# A nanobody against an oyster EF-hand protein

The surface covered by this nanobody was largely helical, with patches of methionine, valine and aromatic side chains bordered by glutamates and short loops. It belonged to an EF-hand domain-containing protein from the Pacific oyster, Crassostrea gigas, and the sequence used may be a single domain.

Target sequence: MARSDETQKVWKEAFSSQDDDSDGLISVGKLETLLKSIGCNPSEEDVQKVISKSNKTVDDKIDFDEFALMMDTYEQIQVEEMMLQTFRVVDQDGDGFISAQELQSAMSDMGENVTEEEVKTMIESADLDLDGQINFKEFLRVMLYKV

Starting nanobody: EVQLVESGGGLVQPGGSLRLSCAASGRTSSLFAMAWFRQAPGQEREFVAGIKLLVGFTLYADSVRGRFTNSRDNSKNTLYLQMNSLRAEDTAVYYCAAILWGHLRADYDPDNMDYWGQGTLVTVSS

Predicted starting complex, target first:
């Protein structure tokens, strides 16, 4: 998903507010403060996951382009956590698989109007074993690709 | 289906403040983002402020940054717009809008909004 000009301006302002030396770099340790200033409510665990996935430590310095990638990573983590929560609700017997009907219901709850035939097609494209059920990894691929 | 109802508009003097509310009802769990737009007479609707409901990322138009603040209640069913330091050019009908998860968009283009409220009039005049 491409970033809008308005997003760039907000993120640049937040970044610049933490760039005390005006050298174009900030400490990774300021990530939580930056997320809060943009309107997020990050957990410490999610902040650490972003840092780790970005191959950084809290002592590293980053420029704006790196910061923007970390913000994208934060959004991806939040989306994946929400999708896992959704999957667990849909997977009522907890066996790690959901049916076409359960997928259709989850997509409807997320605002998609899909037919049963469309869902079966999505499952066929995502289901490498072709057993008519999908696990969380396949669910995530279907939901994020479609979304 | 989602219904959006704005409230809190009115007449205020320059330099004053107003707080707008947008109550969302229906299948609100299907919403990805909510936003405020405004339309002055003879103008097109313009973006004012927006928030991605899951992550909390908040955006503001340049013309209102620093003066307006988006916020929401804990239920995420009500979006607020706190408008401070109001000016005559802020006079407009303010609209609440929302985007569905299935119709994910990169920006707050009026043509990409899935739902609109009916609007609430804000008049800034001495």
């Amino acid at each position: 998903m491409a970033r809008s000009d308005e997003t760039q301006k907000v993120w640049k302002e937040a970044f610049s507010s933490q760039d005390d030396d005006s050298d174009g770099l900030i400490s990774v340790g300021k990530l939580e403060t930056l997320l809060k200033s943009i309107g997020c409510n990050p957990s410490e665990e999610d902040v650490q996951k972003v840092i780790s996935k970005s191959n950084k430590t809290v002592d590293d310095k980053i420029d704006f382009d790196e910061f923007a990638l970390m913000m994208d990573t934060y959004e991806q983590i939040q989306v994946e956590e929400m999708m896992l929560q959704t999957f667990r609700v849909v997977d009522q017997d907890g066996d790690g698989f959901i049916s076409a009907q359960e997928l259709q219901s989850a997509m409807s709850d997320m605002g998609e109007n899909v037919t049963e035939e469309e869902v079966k097609t999505m499952i066929e494209s995502a289901d490498l074993d072709l057993d008519g059920q999908i696990n969380f990894k396949e669910f995530l691929r279907v939901m994020l690709y479609k979304v | 289906e989602v219904q959006l109802v704005e409230s809190g508009g009115g007449l205020v003097q320059p330099g004053g403040s107003l707080r707008l509310s947008c109550a969302a009802s229906g299948r609100t769990s299907s919403l990805f983002a909510m936003a405020w737009f405004r339309q002055a007479p003879g103008q097109e609707r313009e973006f004012v402020a927006g928030i991605k409901l899951l992550v909390g990322f908040t955006l503001y138009a340049d013309s209102v940054r620093g003066r307006f603040t988006n916020s929401r209640d804990n239920s995420k069913n009500t979006l607020y717009l706190q408008m401070n330091s109001l000016r005559a050019e802020d006079t407009a009908v303010y609209y609440c809008a929302a985007i569905l998860w299935g119709h994910l968009r990169a920006d707050y283009d009026p043509d990409n909004m899935d739902y609109w409220g009916q609007g609430t009039l804000v008049t800034v005049s001495s």

Every structure and binding effect described here was computed, and however believable, none was measured. Residues are numbered sequentially along each chain, without an antibody numbering scheme. All mutations were in the binder, and each mutant was built on and compared with the best design so far, called the reference.

## CDR1 and its neighbours

The first mutation was F32→Y, at a CDR1 residue that only grazed target E75. It gave a predicted gain and became the reference. The tyrosine formed a hydrogen bond to E75, suggesting that the added hydroxyl turned a marginal contact into a useful one.

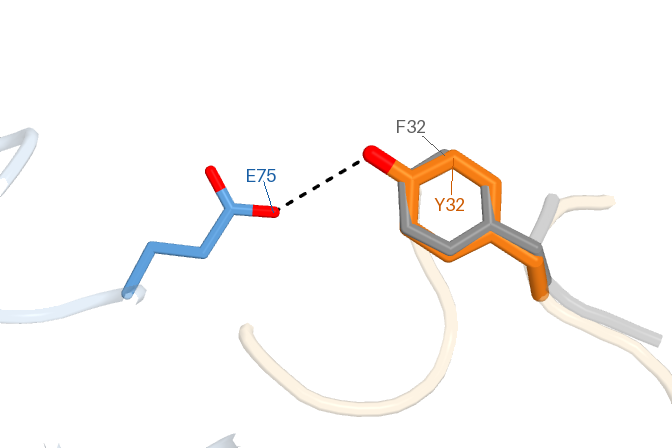
F32→Y beside target E75, with the old side chain gray, the new one orange and the target blue, as in all the close-ups. These views use one predicted model apiece and draw its polar contacts as dashes; the text follows the consensus of the predictions, so the two can differ.

The next mutant combined R27→L, G56→Q and L100→F. R27 in CDR1 had hydrogen-bonded to the backbone of target S108, G56 in CDR2 had brushed I38, G39 and C40, and L100 in CDR3 had rested on G111. The mutant underperformed badly in silico, with no reliable placement on the target. A lost hydrogen bond or crowding by either larger residue could have been responsible.

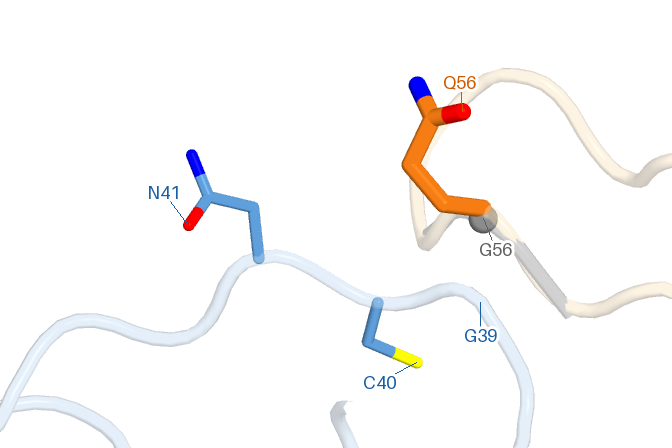
G56→Q, overlaid on the earlier design's pose, near target G39, C40 and N41.

S30→A removed a hydroxyl from a CDR1 residue lying against target M110. The score was essentially unchanged, and the reference stayed. Alanine kept the contact, so the hydroxyl appeared dispensable, although binder L100 lost touch with G111.

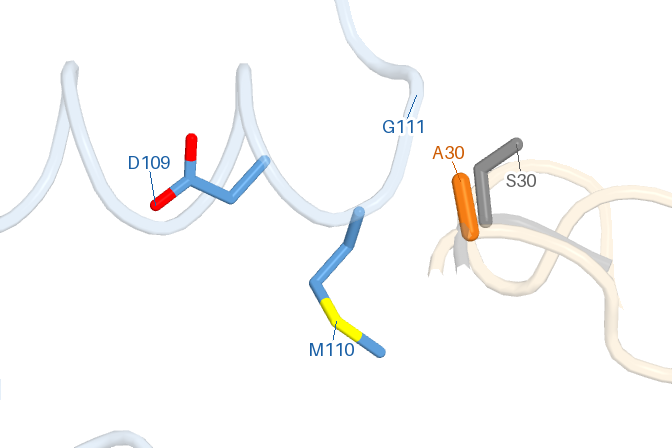
S30→A beside target D109, M110 and G111.

## The CDR2 face and target E75

F57→Y added a hydroxyl to the CDR2 ring nestled among target W11, I38, C40, M71, Y74 and E75. The predicted loss was large, and no convincing complex emerged. This mostly nonpolar pocket probably could not accommodate a buried hydroxyl.

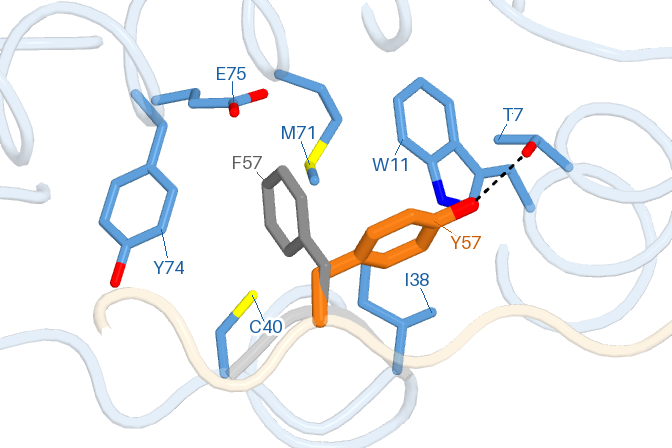
F57→Y among target T7, W11, I38, C40, M71, Y74 and E75.

Y32→I replaced the CDR1 tyrosine bonded to target E75. By the model, this mutant was far less likely to bind, and its position was uncertain. Isoleucine offers neither the hydroxyl nor the reach of an aromatic ring, and both may have mattered.

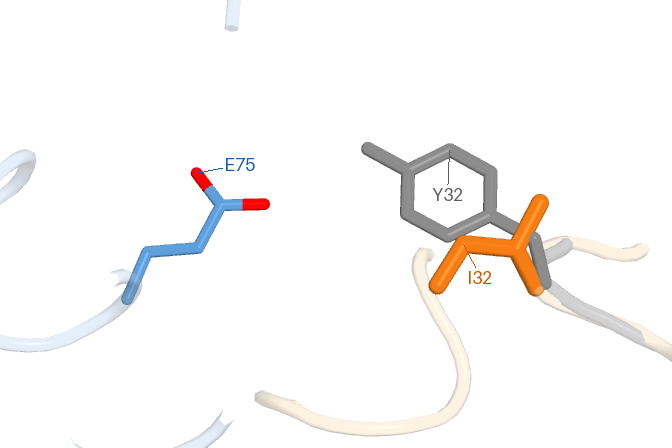
Y32→I near target E75.

## The target's first helix and the loop around M110

L59→Y altered a CDR2 leucine that lay across target E6, T7 and V10. The mutant was greatly inferior by the score and had no dependable pose. The ring may have been too large for the space against this helix.

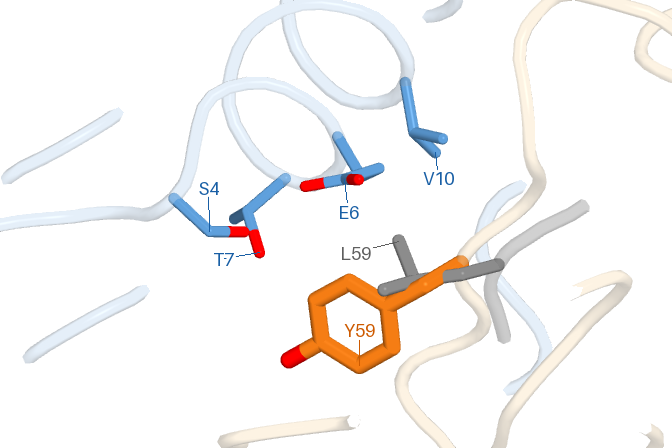
L59→Y beside target S4, E6, T7 and V10.

G102→F added a side chain in CDR3, where glycine had made a backbone-to-backbone hydrogen bond with target M110. It underperformed in silico. The ring contacted M107, M110, E112, M143 and K146, but the hydrogen bond disappeared. More contact was not enough, perhaps because the rigid ring displaced the loop.

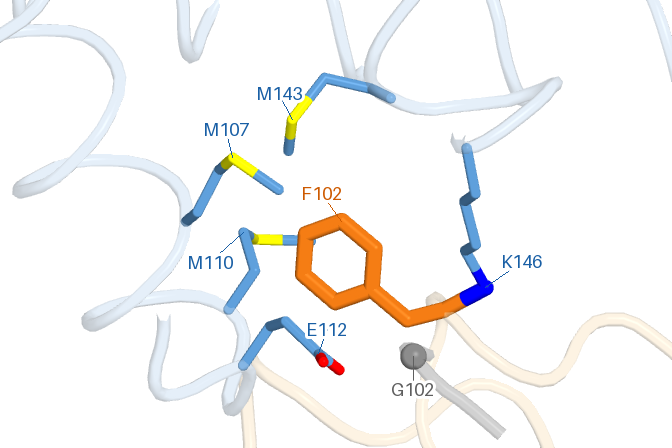
G102→F among target M107, M110, E112, M143 and K146.

L59→K put a positive charge in place of the leucine on target E6, T7 and V10. A large predicted loss followed, and the model could not settle on a complex. Despite the nearby glutamate, a long, charged side chain seemed a poor substitute for compact nonpolar packing.

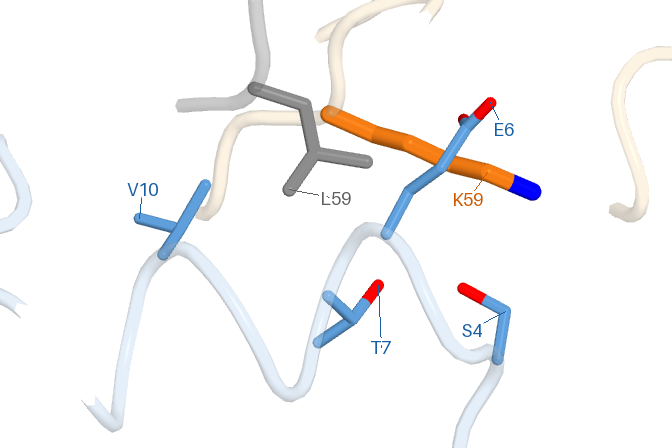
L59→K beside target S4, E6, T7 and V10.

G102→K again replaced the glycine bonded to target M110. This mutant scored about level with the reference and was not kept. The lysine lay against E112 and made a hydrogen bond to K146 involving backbone, while binder K52 and D62 added packing on target E75 and K9, respectively. These contacts may have offset the lost bond, with a flexible cation suiting the vicinity of E112 better than a ring.

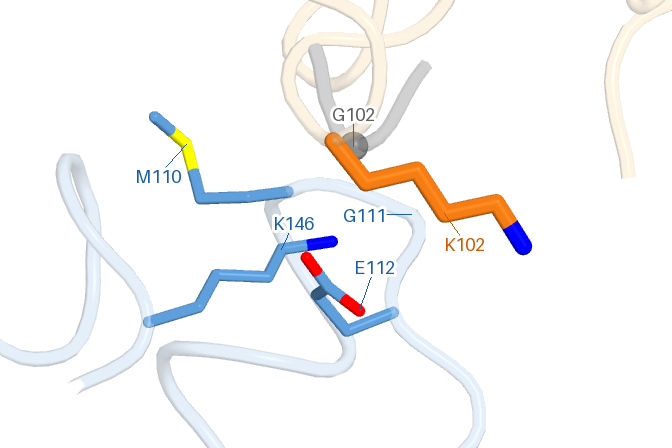
G102→K beside target M110, G111, E112 and K146.

## Across CDR1 and CDR2

R27→Y, L54→G and V55→Y were made together. R27 had bonded to target S108, while in CDR2, L54 had covered Q78, V79 and M82, and V55 had touched Y74, E75 and Q78. The mutant was inferior by the score. Y27 lay on D109, G54 scarcely reached Q78, and Y55 added contact with C40 and a backbone hydrogen bond to N41. Binder F57 shifted from C40, M71 and Y74 toward T7 and V10. That shift and the missing leucine were plausible causes, though no mutation was isolated.

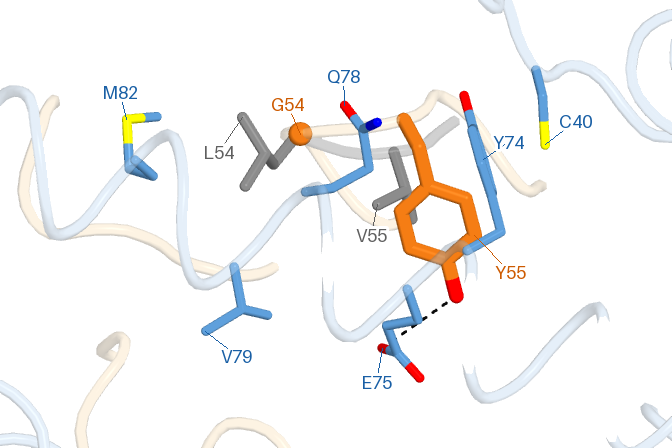
V55→Y and L54→G near target C40, Y74, E75, Q78, V79 and M82.

Another mutant paired Y32→F, removing the hydroxyl bonded to target E75, with G56→I, at the glycine skimming I38, G39 and C40. It underperformed severely in silico and could not be placed with confidence. Since the starting design had formed a modelled interface with F32, crowding at position 56 probably contributed.

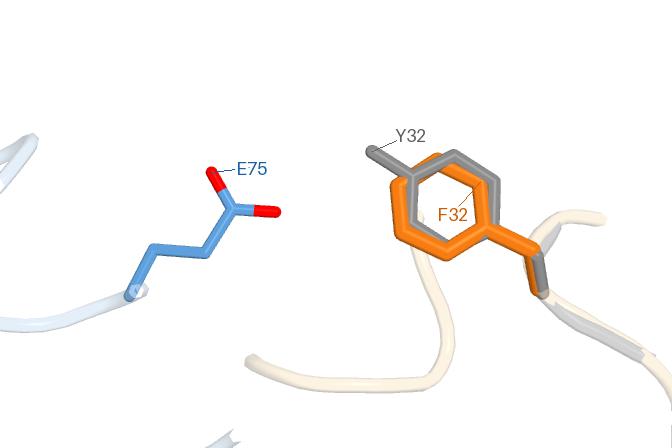
Y32→F near target E75, superimposed on the earlier design's pose.

S29→M, Y32→G and F57→V changed a CDR1 serine at the edge of target D109, the tyrosine bonded to E75 and the ring in the W11 pocket. The predicted loss was large, with no trustworthy pose. Removing two aromatic side chains likely stripped away much of the fit, although the individual effects were unresolved.

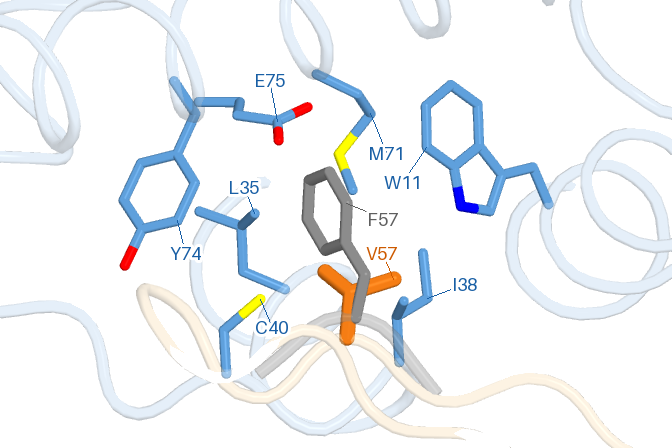
F57→V, laid onto the earlier design's pose, among target W11, L35, I38, C40, M71, Y74 and E75.

L59→V shortened the residue resting on target E6, T7 and V10. It outperformed the reference in silico and replaced it. Valine retained the same partners, and binder K52 and D62 gained packing on target E75 and K9. Those additions had also appeared with G102→K, so they did not fully explain the gain. Together with the tyrosine and lysine results, this suggested a site suited to a small nonpolar group.

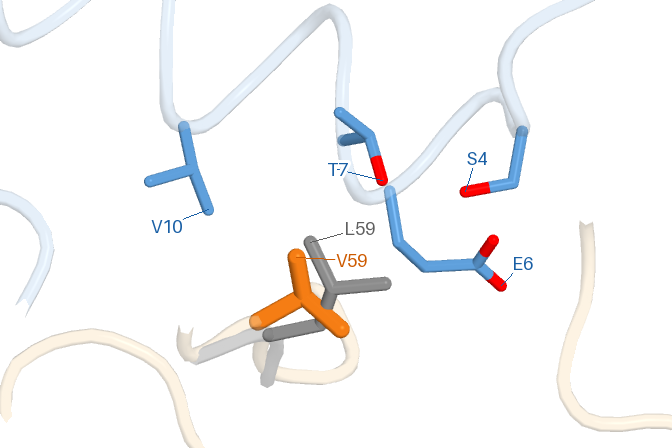
L59→V beside target S4, E6, T7 and V10.

R27→S, L54→D and G56→Y replaced the arginine bonded to target S108, the leucine on Q78, V79 and M82, and the glycine next to G39. The model judged this mutant much less likely to bind and found no credible arrangement. A charge on a nonpolar patch, a bulky ring in place of glycine and a shortened arginine were all possible causes.

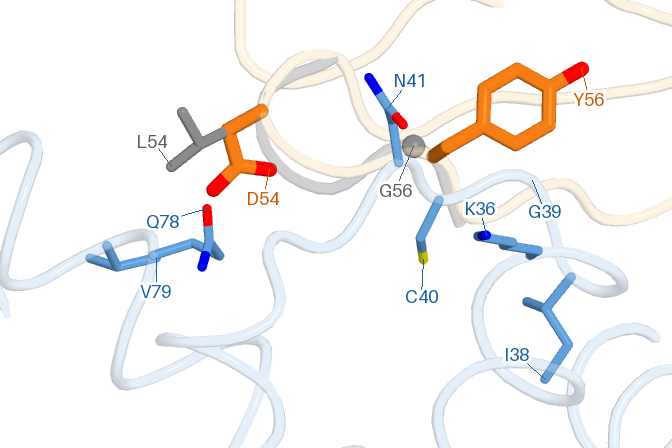
L54→D and G56→Y, overlaid on the earlier design's pose, near target K36, I38, G39, C40, N41, Q78 and V79.

F57→H put a smaller ring into the pocket lined by target W11, I38, C40, M71, Y74 and E75. It was far inferior by the score, and its pose was unresolved. As with tyrosine, a polar ring seemed ill suited to this pocket.

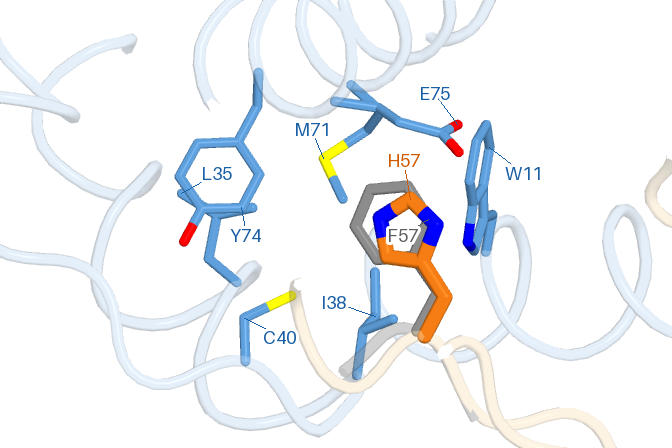
F57→H, superimposed on the earlier design's pose, among target W11, L35, I38, C40, M71, Y74 and E75.

## CDR3 and the target's chain ends

S30→A, L100→I and L104→M were combined. S30 had contacted target M110, L100 had rested on G111, and L104 in CDR3 had no consistent partner. The mutant showed a predicted gain and became the reference. A30 kept M110, I100 only brushed M110, G111 and E112, and M104 reached L144. Binder S29 also gained a hydrogen bond to the backbone of D109. Because S30→A alone had been neutral, the benefit probably involved the CDR3 mutations, separately or in combination.

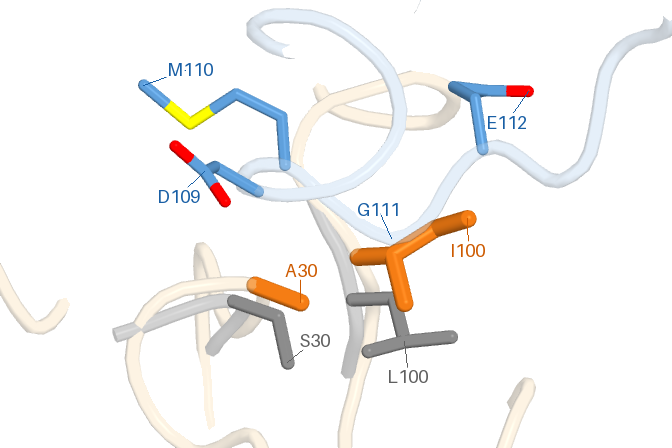
S30→A and L100→I near target D109, M110, G111 and E112.

G102→R and R105→W changed CDR3 residues of which the glycine now only grazed target E112 and K146, while the arginine lay on Y145. By the model, this mutant was more likely to bind, and both mutations were kept. R102 contacted E112 and V147, W105 lay on M1, and binder Y32 and M104 gained contact with V79. Arginine may have suited its acidic neighbour and tryptophan the methionine, but neither could be credited alone.

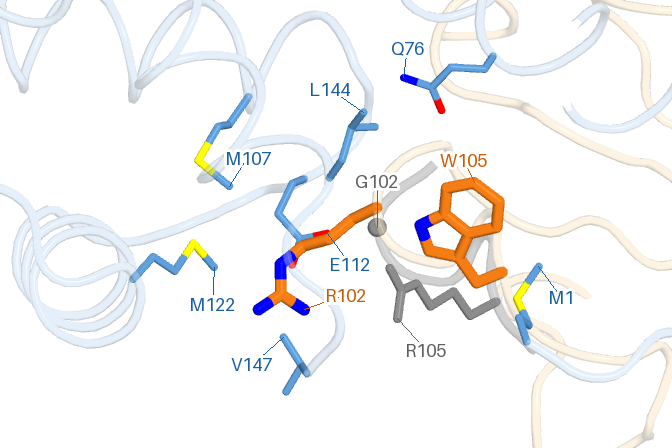
G102→R and R105→W near target M1, Q76, M107, E112, M122, L144 and V147.

## The assembled interface

That mutant was the best overall, far superior to the start by the score and with a confidently predicted interface. It carried S30→A, F32→Y, L59→V, L100→I, G102→R, L104→M and R105→W.

Final nanobody: EVQLVESGGGLVQPGGSLRLSCAASGRTSALYAMAWFRQAPGQEREFVAGIKLLVGFTVYADSVRGRFTNSRDNSKNTLYLQMNSLRAEDTAVYYCAAIIWRHMWADYDPDNMDYWGQGTLVTVSS

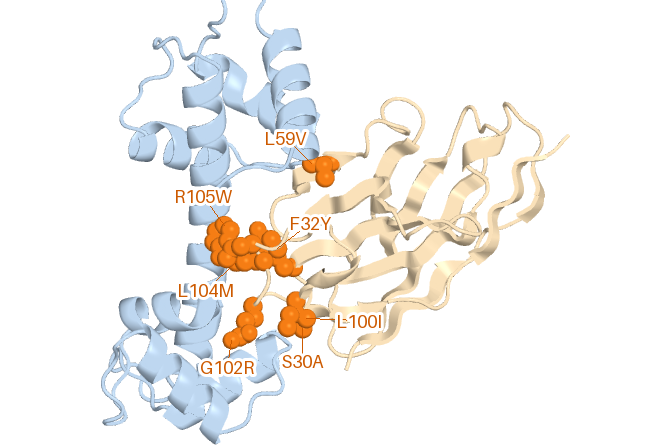
The whole final complex, with the target pale blue, the binder pale orange and side chains that differ from the start as orange spheres.

The predictions favored a nonpolar core in CDR2: phenylalanine at 57 in the pocket around target W11, I38 and M71, and a compact valine at 59 against T7 and V10. Target E75 was best served by tyrosine at binder position 32, alongside a salt bridge from K52. Binder L54 and W101 covered target V79 and M82, and R27 bonded to S108, though none was tested alone. Around this core, the model accepted a small residue at 30, a flexible cation at 102 near target E112, and methionine and tryptophan at 104 and 105.

The predictions argued against polar rings at 57, bulk or positive charge at 59, loss of the tyrosine at 32 and phenylalanine at 102. They also favored keeping glycine at 56, with less certainty, since every replacement there came with other mutations.